The binder covers a surface of a rhodanese-like domain-containing protein where loops, a strand and nearby helices present hydrophobic side chains alongside exposed backbone groups. The binder is a nanobody (VHH), and both chains are numbered sequentially, not by an antibody scheme. All structures and binding outcomes are computed predictions, and none is measured.

Target sequence: MMLKSLQERVAEAKRHCTCLSVEEAERLVRETPGVILLDVREPGEHQMDAVQGFINIPRGVLEMKLPELCPHPDHPILMHCATGGRAALSAEALKAMGYRNVHIIDATFDALKARWGQADDGQD

Starting nanobody: EVQLVESGGGLVQPGGSLRLSCAASGFNSDEVFFIGWVRRAPGKGEELVARILPVIDETYYADSVKGRFTISADISKNTAYLQMNSLRVEDTAVYYCARRDVFGYRSRDWDIWGQGTLVTVSS

In silico complex, binder last:
């Protein structure tokens, strides 16, 4: 038996999650007050550059910390990472815990930052 | 009614340290919110210095203060702290403690503000 590649695992996770483009994600945020915005990258990545409004919970501690923030299985959650892969694997894990309203941004961080940064009139 | 009371400001020489406190009262302990510090220097706009989400200990720092300032919270006392080290003249400002609902994601809606505490860094 051969190990599954990262690409195969990510593809499997994406088939079972709600994967959004940057434009679809912006629409979700605009239409859904209170959506929890998560950056599942490592803290160093978030500290170097981040999208306004996203809370950093690294993938490795997500299942531990998210219930403390949001113990509600139907509450809308939107996640990003650098390329979408870590977010997809995170969504798979959260759904296994019983979270039912989980979305990911299936795009690069640069694409997300470019779009989201245009709407920001605050401090970058 | 929620109130925020800052303390710990004052006059300090460059290179010195101060510790600011922000005591919160009158809120439901089940609420999920950021506590942050925003500063305003004379003739300048507001700058978010640091903020913490106490429930999960998630922090953010402005580039201008990274490595010098540390934000923390004591949930049992409903108090946030800003430890300011290696202070510089350009850190001189009025520092306001503020609260923001986690779910205010569309804007920087700091909805509860303290009265501010003056920090002066001067030789």
């Amino acid at each position: 038996m051969m190990l599954k590649s990262l690409q195969e695992r990510v593809a499997e996770a994406k088939r079972h999650c709600t994967c959004l483009s940057v434009e679809e994600a912006e629409r979700l945020v605009r239409e859904t007050p209170g959506v929890i915005l998560l950056d599942v990258r490592e803290p160093g990545e978030h500290q170097m550059d981040a999208v306004q409004g996203f809370i950093n919970i690294p993938r490795g501690v997500l299942e531990m910390k998210l219930p403390e923030l949001c113990p509600h299985p139907d509450h809308p959650i939107l996640m990003h990472c650098a390329t979408g892969g870590r977010a997809a694997l995170s969504a798979e894990a959260l759904k296994a815990m019983g979270y039912r309203n989980v979305h990911i941004i299936d795009a690069t961080f640069d694409a997300l930052k470019a779009r989201w940064g245009q709407a920001d009139d605050g401090q970058d | 009614e929620v109130q925020l009371v800052e303390s710990g400001g004052g006059l300090v020489q460059p290179g010195g340290s101060l510790r600011l406190s922000c005591a919160a009262s009158g809120f439901n302990s089940d609420e999920v919110f950021f506590i942050g510090w925003v500063r305003r220097a004379p003739g300048k706009g507001e700058e978010l210095v640091a903020r913490i989400l106490p429930v999960i200990d998630e922090t953010y720092y402005a580039d201008s203060v990274k490595g010098r300032f540390t934000i923390s919270a004591d949930i049992s006392k409903n108090t946030a702290y800003l430890q300011m080290n290696s202070l510089r003249v350009e850190d001189t400002a009025v520092y306001y403690c503020a609260r923001r609902d986690v779910f205010g994601y569309r804007s920087r809606d700091w909805d509860i503000w303290g009265q501010g505490t003056l920090v002066t860094v001067s030789s």

At the start, the binder's CDR2 lies against target Ile55, Asn56, Ile57, Lys65, Glu68 and Leu69, with Phe34 of CDR1 also meeting target Ile55. CDR3 reaches target Arg30, Ile36 and His75, and framework Lys66 hydrogen-bonds to the backbone of target Gln47. Each design mutates the incumbent, the best binder so far, and is compared with it.

The first design changes CDR2 Glu58 to Gln. The glutamate rests against target Ile55 and Asn56 and hydrogen-bonds to the latter's backbone. This design ranks far worse, and no reliable binding arrangement emerges. Since glutamine is similar in size, the carboxylate probably matters, perhaps as the stronger hydrogen-bond acceptor.

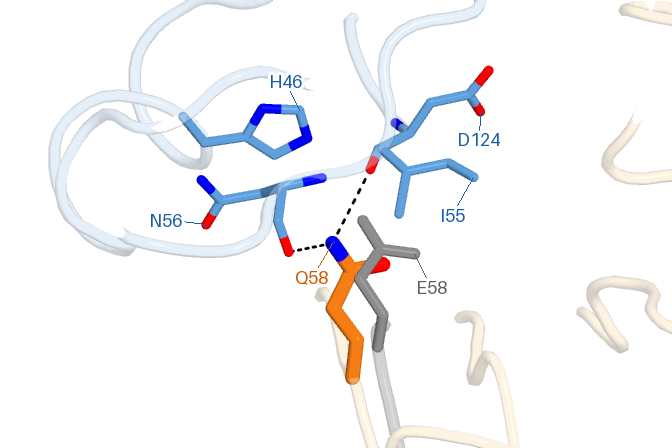
Glu58 to Gln, with the old side chain gray, the new one orange, and target His46, Ile55, Asn56 and Asp124 blue. Throughout, dashed lines are the polar contacts of just the one model drawn; the text follows the consensus of the predictions, so the two can differ.

Val32 to Phe enlarges a CDR1 residue that only grazes target Leu69. The result is a poorer predicted binder, with an uncertain placement on the target. An aromatic ring may be too bulky here.

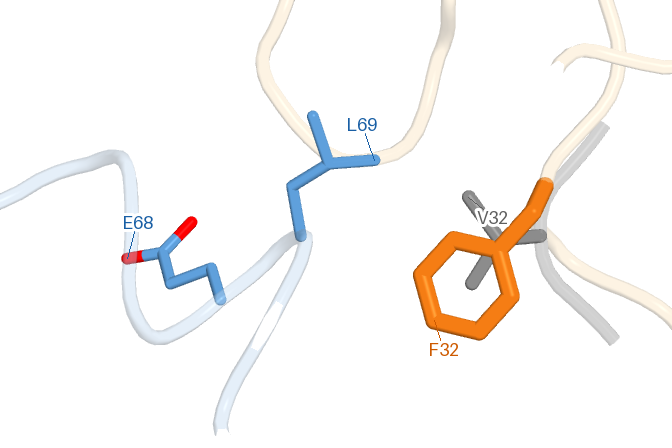
Val32 to Phe beside target Glu68 and Leu69.

Asp109 to Glu lengthens a CDR3 side chain that has no lasting target contact. The ranking is essentially unchanged, and the starting design remains the incumbent. Although the binder shifts, the glutamate also finds no steady partner, which may explain the indifference.

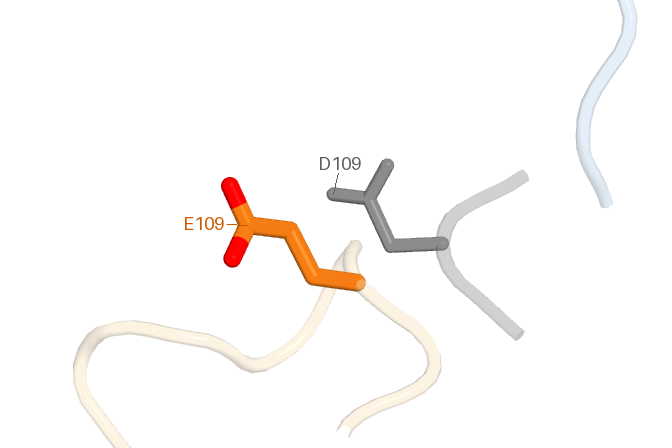
Asp109 to Glu, with no target residue near enough to draw.

In CDR2, Ile56 to Gln replaces a residue that contacts target Ile57, Lys65 and Leu69 and hydrogen-bonds through its backbone to that lysine. The design is inferior by the score and cannot be placed with confidence. A polar amide probably suits this largely hydrophobic patch poorly.

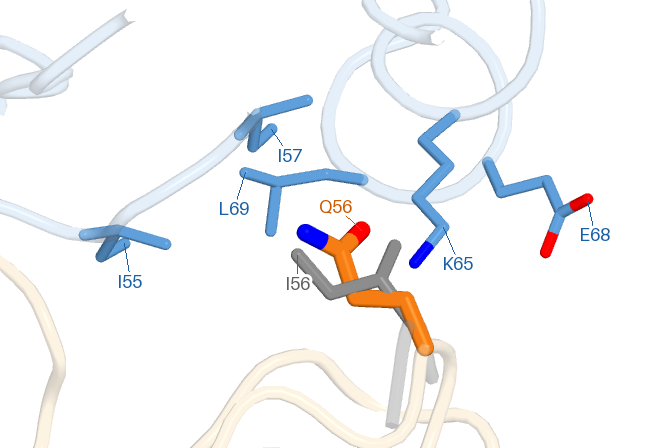
Ile56 to Gln, laid onto the earlier pose, near target Ile57, Lys65 and Leu69.

The next design pairs Arg51 to Met in CDR2 with Tyr105 to Arg in CDR3. The arginine brushes target Phe54, while the tyrosine has no steady contact. The pair ranks far worse and yields no dependable complex. These sparse contacts do not explain the loss, and neither mutation can be blamed alone.

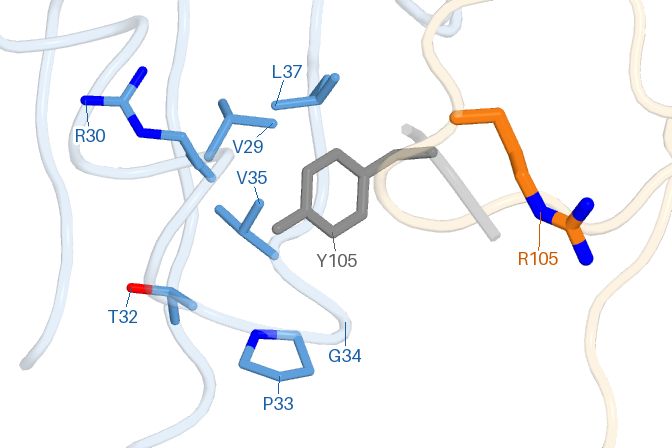
Tyr105 to Arg near target Val29, Arg30, Pro33 and Leu37.

Val32 to Pro comes together with Phe103 to Leu. The valine lies at the edge of target Leu69, and the CDR3 phenylalanine sits against target Ile36 and His75. This design ranks better and becomes the incumbent. Leu103 keeps both partners, and binder Pro32 and Val102 now pack against target Leu69, while binder Ile56 loses that contact. Proline may steady CDR1 and leucine may fit more compactly, but their contributions are not separated.

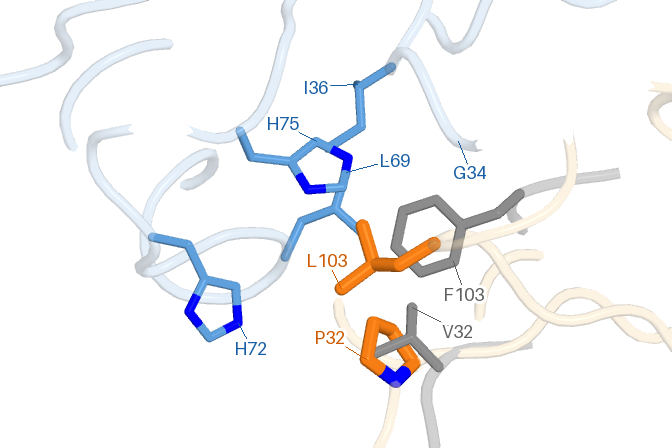
Phe103 to Leu and Val32 to Pro with target Ile36, Leu69 and His75.

Val55 to Leu extends a CDR2 side chain lying on target Glu68 and Leu69. It gives a better predicted binder and is carried forward. The partners stay the same, so the longer side chain plausibly fits this helical surface more closely.

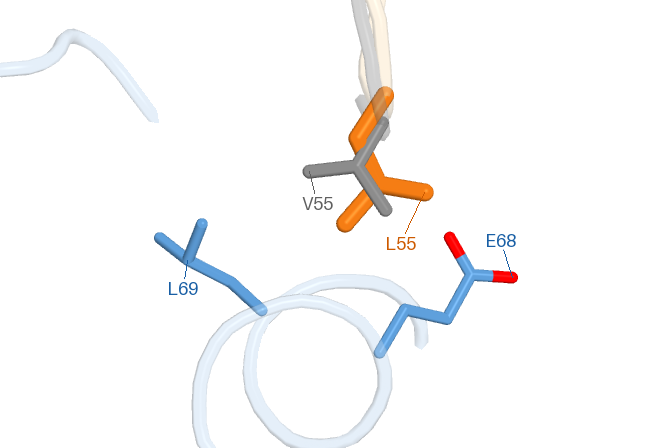
Val55 to Leu against target Glu68 and Leu69.

Two CDR3 mutations follow, Arg100 to Ser and Leu103 to Asn. The arginine lightly touches target Asp124, and the leucine now contacts target Ile36, Cys70 and His75. By the score, the design is greatly inferior. Its position is unresolved; placing an amide on a hydrophobic patch and removing a positive charge near an aspartate could both contribute.

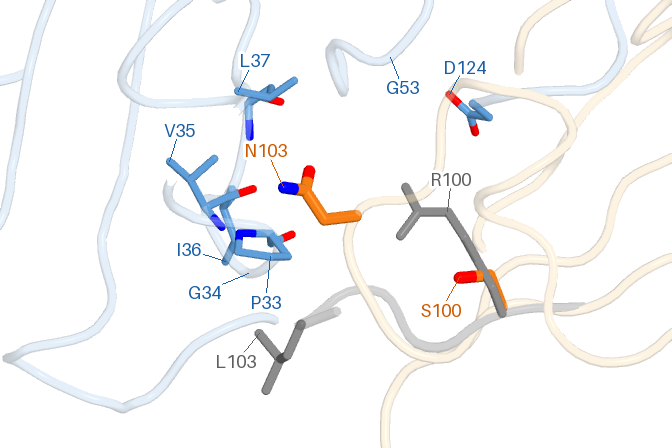
Leu103 to Asn and Arg100 to Ser, laid onto the earlier pose, with target Gly34, Ile36 and Asp124.

Pro32 to Ser and Ile56 to Asn alter residues that meet target Leu69 and target Ile57 and Lys65, respectively. Together they rank far worse, with no trustworthy docking. Both exchange nonpolar packing for a small polar group, a likely cost that agrees with the glutamine result at binder position 56.

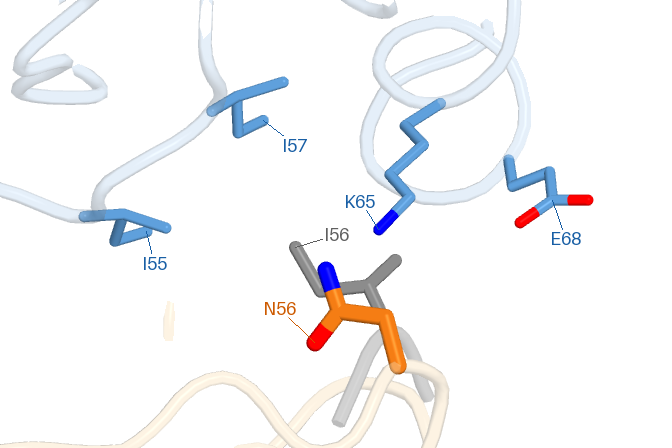
Ile56 to Asn, laid onto the earlier pose, near target Ile55, Ile57, Lys65 and Glu68.

Leu53 to Val in CDR2 is combined with Gly104 to Glu in CDR3. The leucine presses on target Ile55 and Leu69, and the glycine skims target Pro33 and Gly34. The combination is superior by the score, and both mutations are kept. Val53 and Glu104 touch those respective partners only lightly; binder Val102 gains target Ile36, while binder Leu55 loses target Leu69. A smaller residue may let the loops settle differently, though the contacts do not clearly explain the gain.

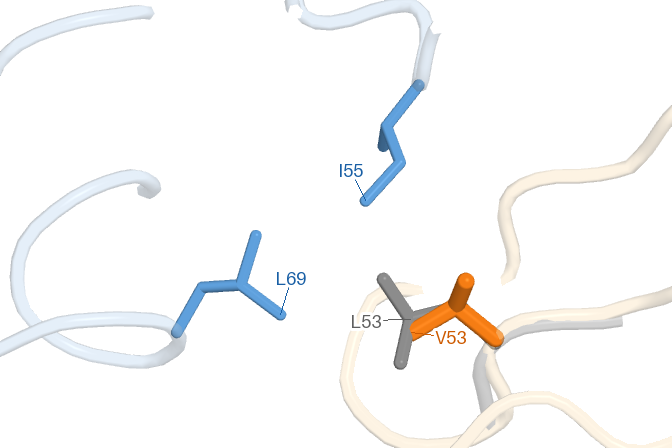
Leu53 to Val beside target Ile55 and Leu69.

Arg51 to His changes a residue that, in this incumbent, hydrogen-bonds to the backbone of target Phe54 and forms a salt bridge with target Asp124. The design is a poorer predicted binder. Histidine holds no steady contact, and binder Leu55 loses target Glu68. The shorter, mostly neutral side chain probably cannot match arginine's reach and charge.

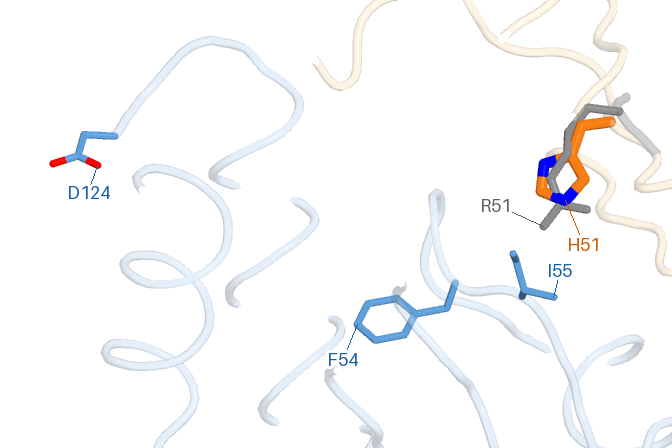
Arg51 to His with target Phe54, Ile55 and Asp124.

Arg100 to Gln neutralizes a residue in marginal contact with target Asp124. This design ranks worse. Glutamine has no stable partner, the binder shifts, and its Arg108 loses packing against target Pro33 and hydrogen bonds to the backbone of target Pro33 and Val35. Arg100 may therefore help position CDR3 despite its slight direct contact.

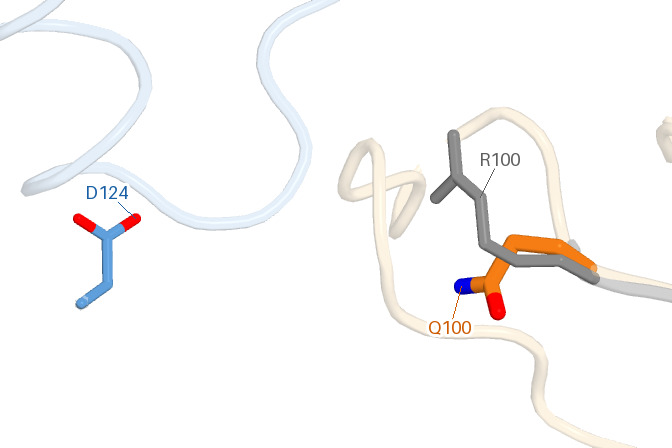
Arg100 to Gln near target Asp124.

Leu103 to Lys and Glu104 to Tyr change adjacent residues, the first nestled against target Ile36, Cys70 and His75, the second grazing target Pro33 and Gly34. A much poorer predicted binder results. In a shifted pose, Lys103 keeps target His75 and makes a backbone hydrogen bond with target Gly34, but leaves the two hydrophobic partners; Tyr104 has no steady contact. The binder gains packing on target Val29 and Ile55 but loses it on target Gln52 and Glu68. Charge at position 103 is a plausible cause, although the tyrosine may share responsibility.

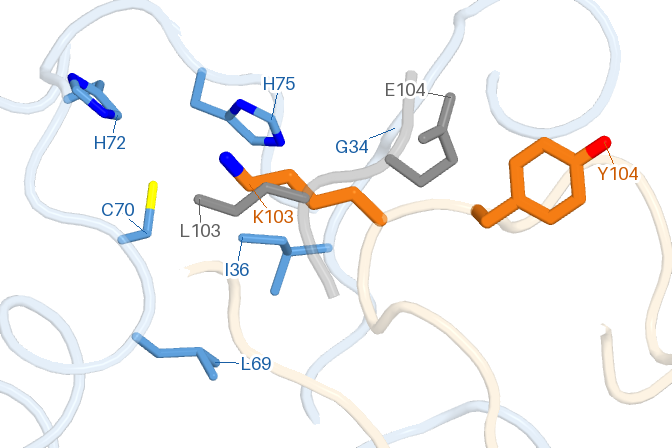
Leu103 to Lys and Glu104 to Tyr with target Gly34, Ile36, Cys70 and His75.

Arg51 to Met is next joined by Ile56 to Met. The arginine engages target Phe54 and Asp124, and the isoleucine currently touches target Ile57 and Leu69. The design ranks far worse and has no well-defined binding mode. Methionine cannot reproduce arginine's polar bonds, which may account for the loss; the effect at position 56 is not isolated.

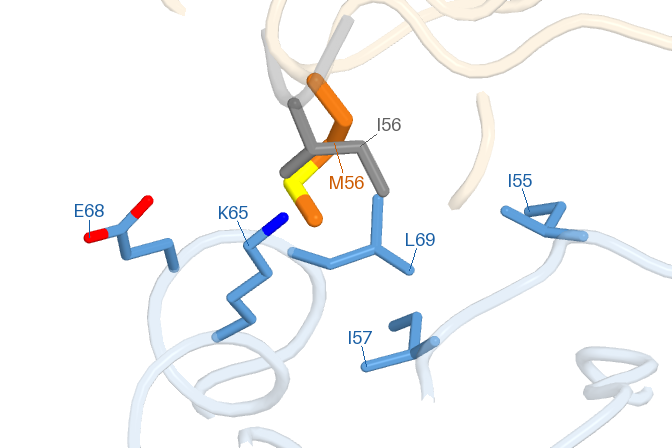
Ile56 to Met near target Ile57, Lys65 and Leu69.

Ser107 to Phe and Arg108 to Phe put two rings into CDR3. The serine just reaches target Pro33, whereas the arginine lies on target Pro33 and Leu37 and bonds to the backbone of target Pro33 and Val35. The design is inferior by the score. The binder moves, bringing Phe107 onto target Val29, Leu37, Gly53 and Trp116, and Phe108 onto target Gln52. This new packing apparently fails to repay the lost hydrogen bonds and altered pose.

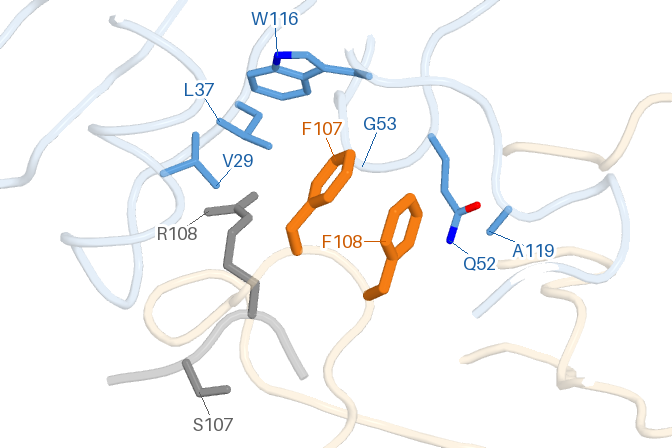
Arg108 to Phe and Ser107 to Phe, with the old binder laid onto the new pose, near target Val29, Leu37, Gln52 and Trp116.

Glu104 to Asp and Ser107 to Gly shorten two residues that brush target Pro33, the glutamate also brushing target Gly34. The pair ranks far worse, leaving the binder's placement in doubt. Such light contacts offer little explanation, though glycine may make CDR3 too flexible.

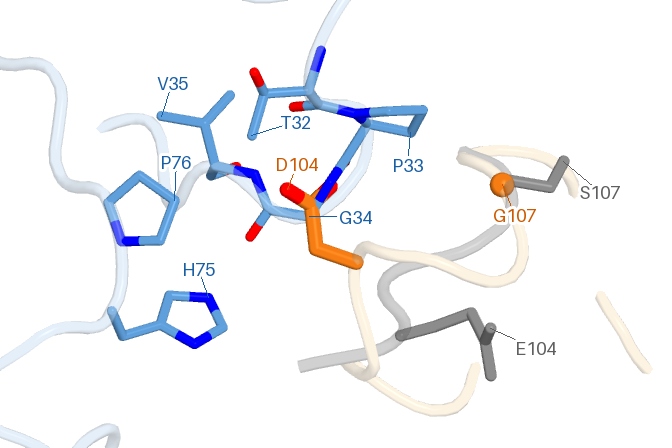
Glu104 to Asp and Ser107 to Gly, laid onto the earlier pose, near target Pro33, Gly34 and His75.

Glu58 to Ser trims a residue that now hydrogen-bonds to target His46 in addition to its contacts with target Ile55 and Asn56. The design is a far poorer predicted binder, without a reliable pose. As with glutamine, loss of the carboxylate is the likely cause, and serine also lacks the reach.

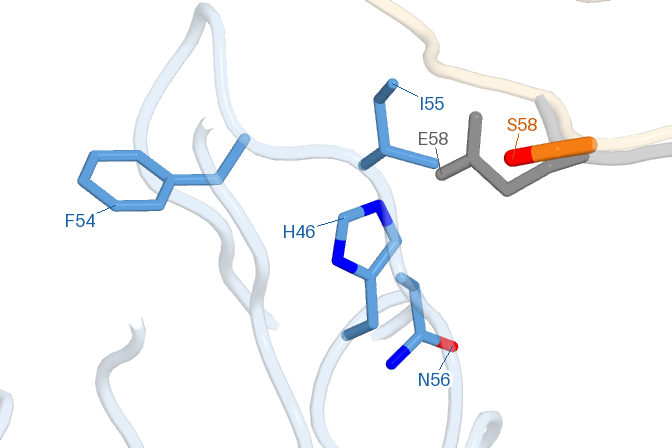
Glu58 to Ser, laid onto the earlier pose, with target His46, Ile55 and Asn56.

Ile56 to Leu is paired with Asp109 to Leu. The isoleucine rests on target Ile57 and Leu69, and the aspartate scarcely meets target Gln123. This design ranks better and replaces the incumbent. Leu56 keeps both partners and adds target Lys65, binder Leu55 regains target Leu69, and Leu109 stays in faint contact with target Gln123. Improved CDR2 packing is a reasonable explanation, but position 109 may also contribute.

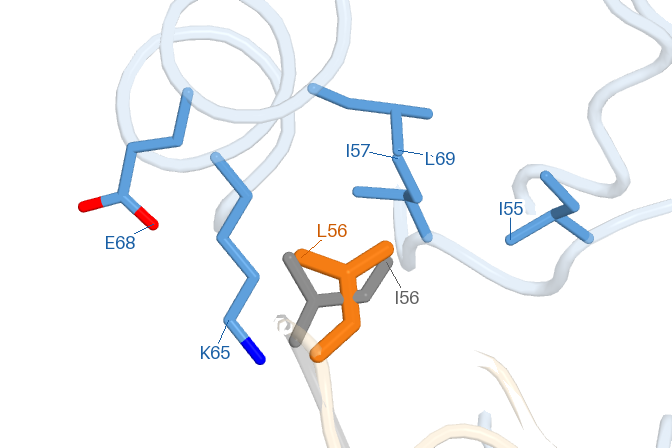
Ile56 to Leu with target Ile57, Lys65, Glu68 and Leu69.

This incumbent is the best design overall and ranks far better than the start. It carries Val32 to Pro, Leu53 to Val, Val55 to Leu, Ile56 to Leu, Phe103 to Leu, Gly104 to Glu and Asp109 to Leu, and its interface is predicted with confidence.

Final nanobody: EVQLVESGGGLVQPGGSLRLSCAASGFNSDEPFFIGWVRRAPGKGEELVARIVPLLDETYYADSVKGRFTISADISKNTAYLQMNSLRVEDTAVYYCARRDVLEYRSRLWDIWGQGTLVTVSS

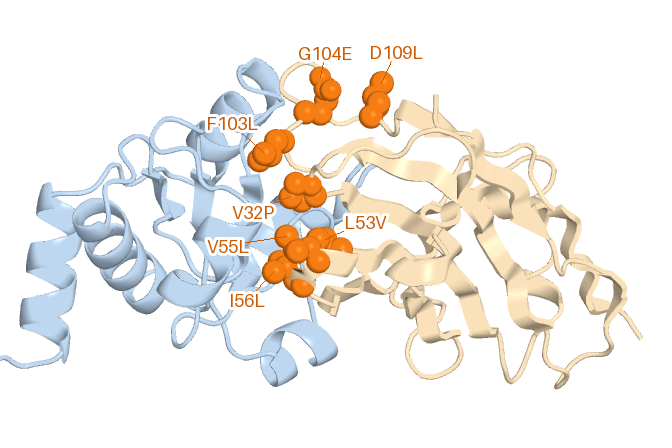
The final complex, with the target pale blue, the binder pale orange and side chains that differ from the start as orange spheres.

Against this target, the predictions favor moderately sized aliphatic side chains over the hydrophobic surface. Binder Pro32, Leu55, Leu56 and Val102 gather around target Leu69, binder Val53 joins Phe34 on target Ile55, and binder Leu103 covers target Ile36, Cys70 and His75. Of the retained mutations, only Val55 to Leu is shown to help on its own; the others succeed in pairs.

Around that core, the predictions favor long charged side chains that reach the target's backbone. Binder Glu58 bonds to the backbone of target Asn56 and also to target His46, binder Arg51 to the backbone of target Phe54, and binder Arg108 to that of target Pro33 and Val35. Binder Arg100 and Arg108 also form salt bridges with target Asp124. Single mutations support keeping Glu58, Arg51 and Arg100, while the evidence for Arg108 comes from a pair.

The predictions disfavor removing those charges, placing polar residues at binder position 56, and putting phenylalanine at position 32. Paired mutations also argue against polar or charged residues at binder position 103, and against trading the hydrogen bonds of CDR3 for aromatic bulk.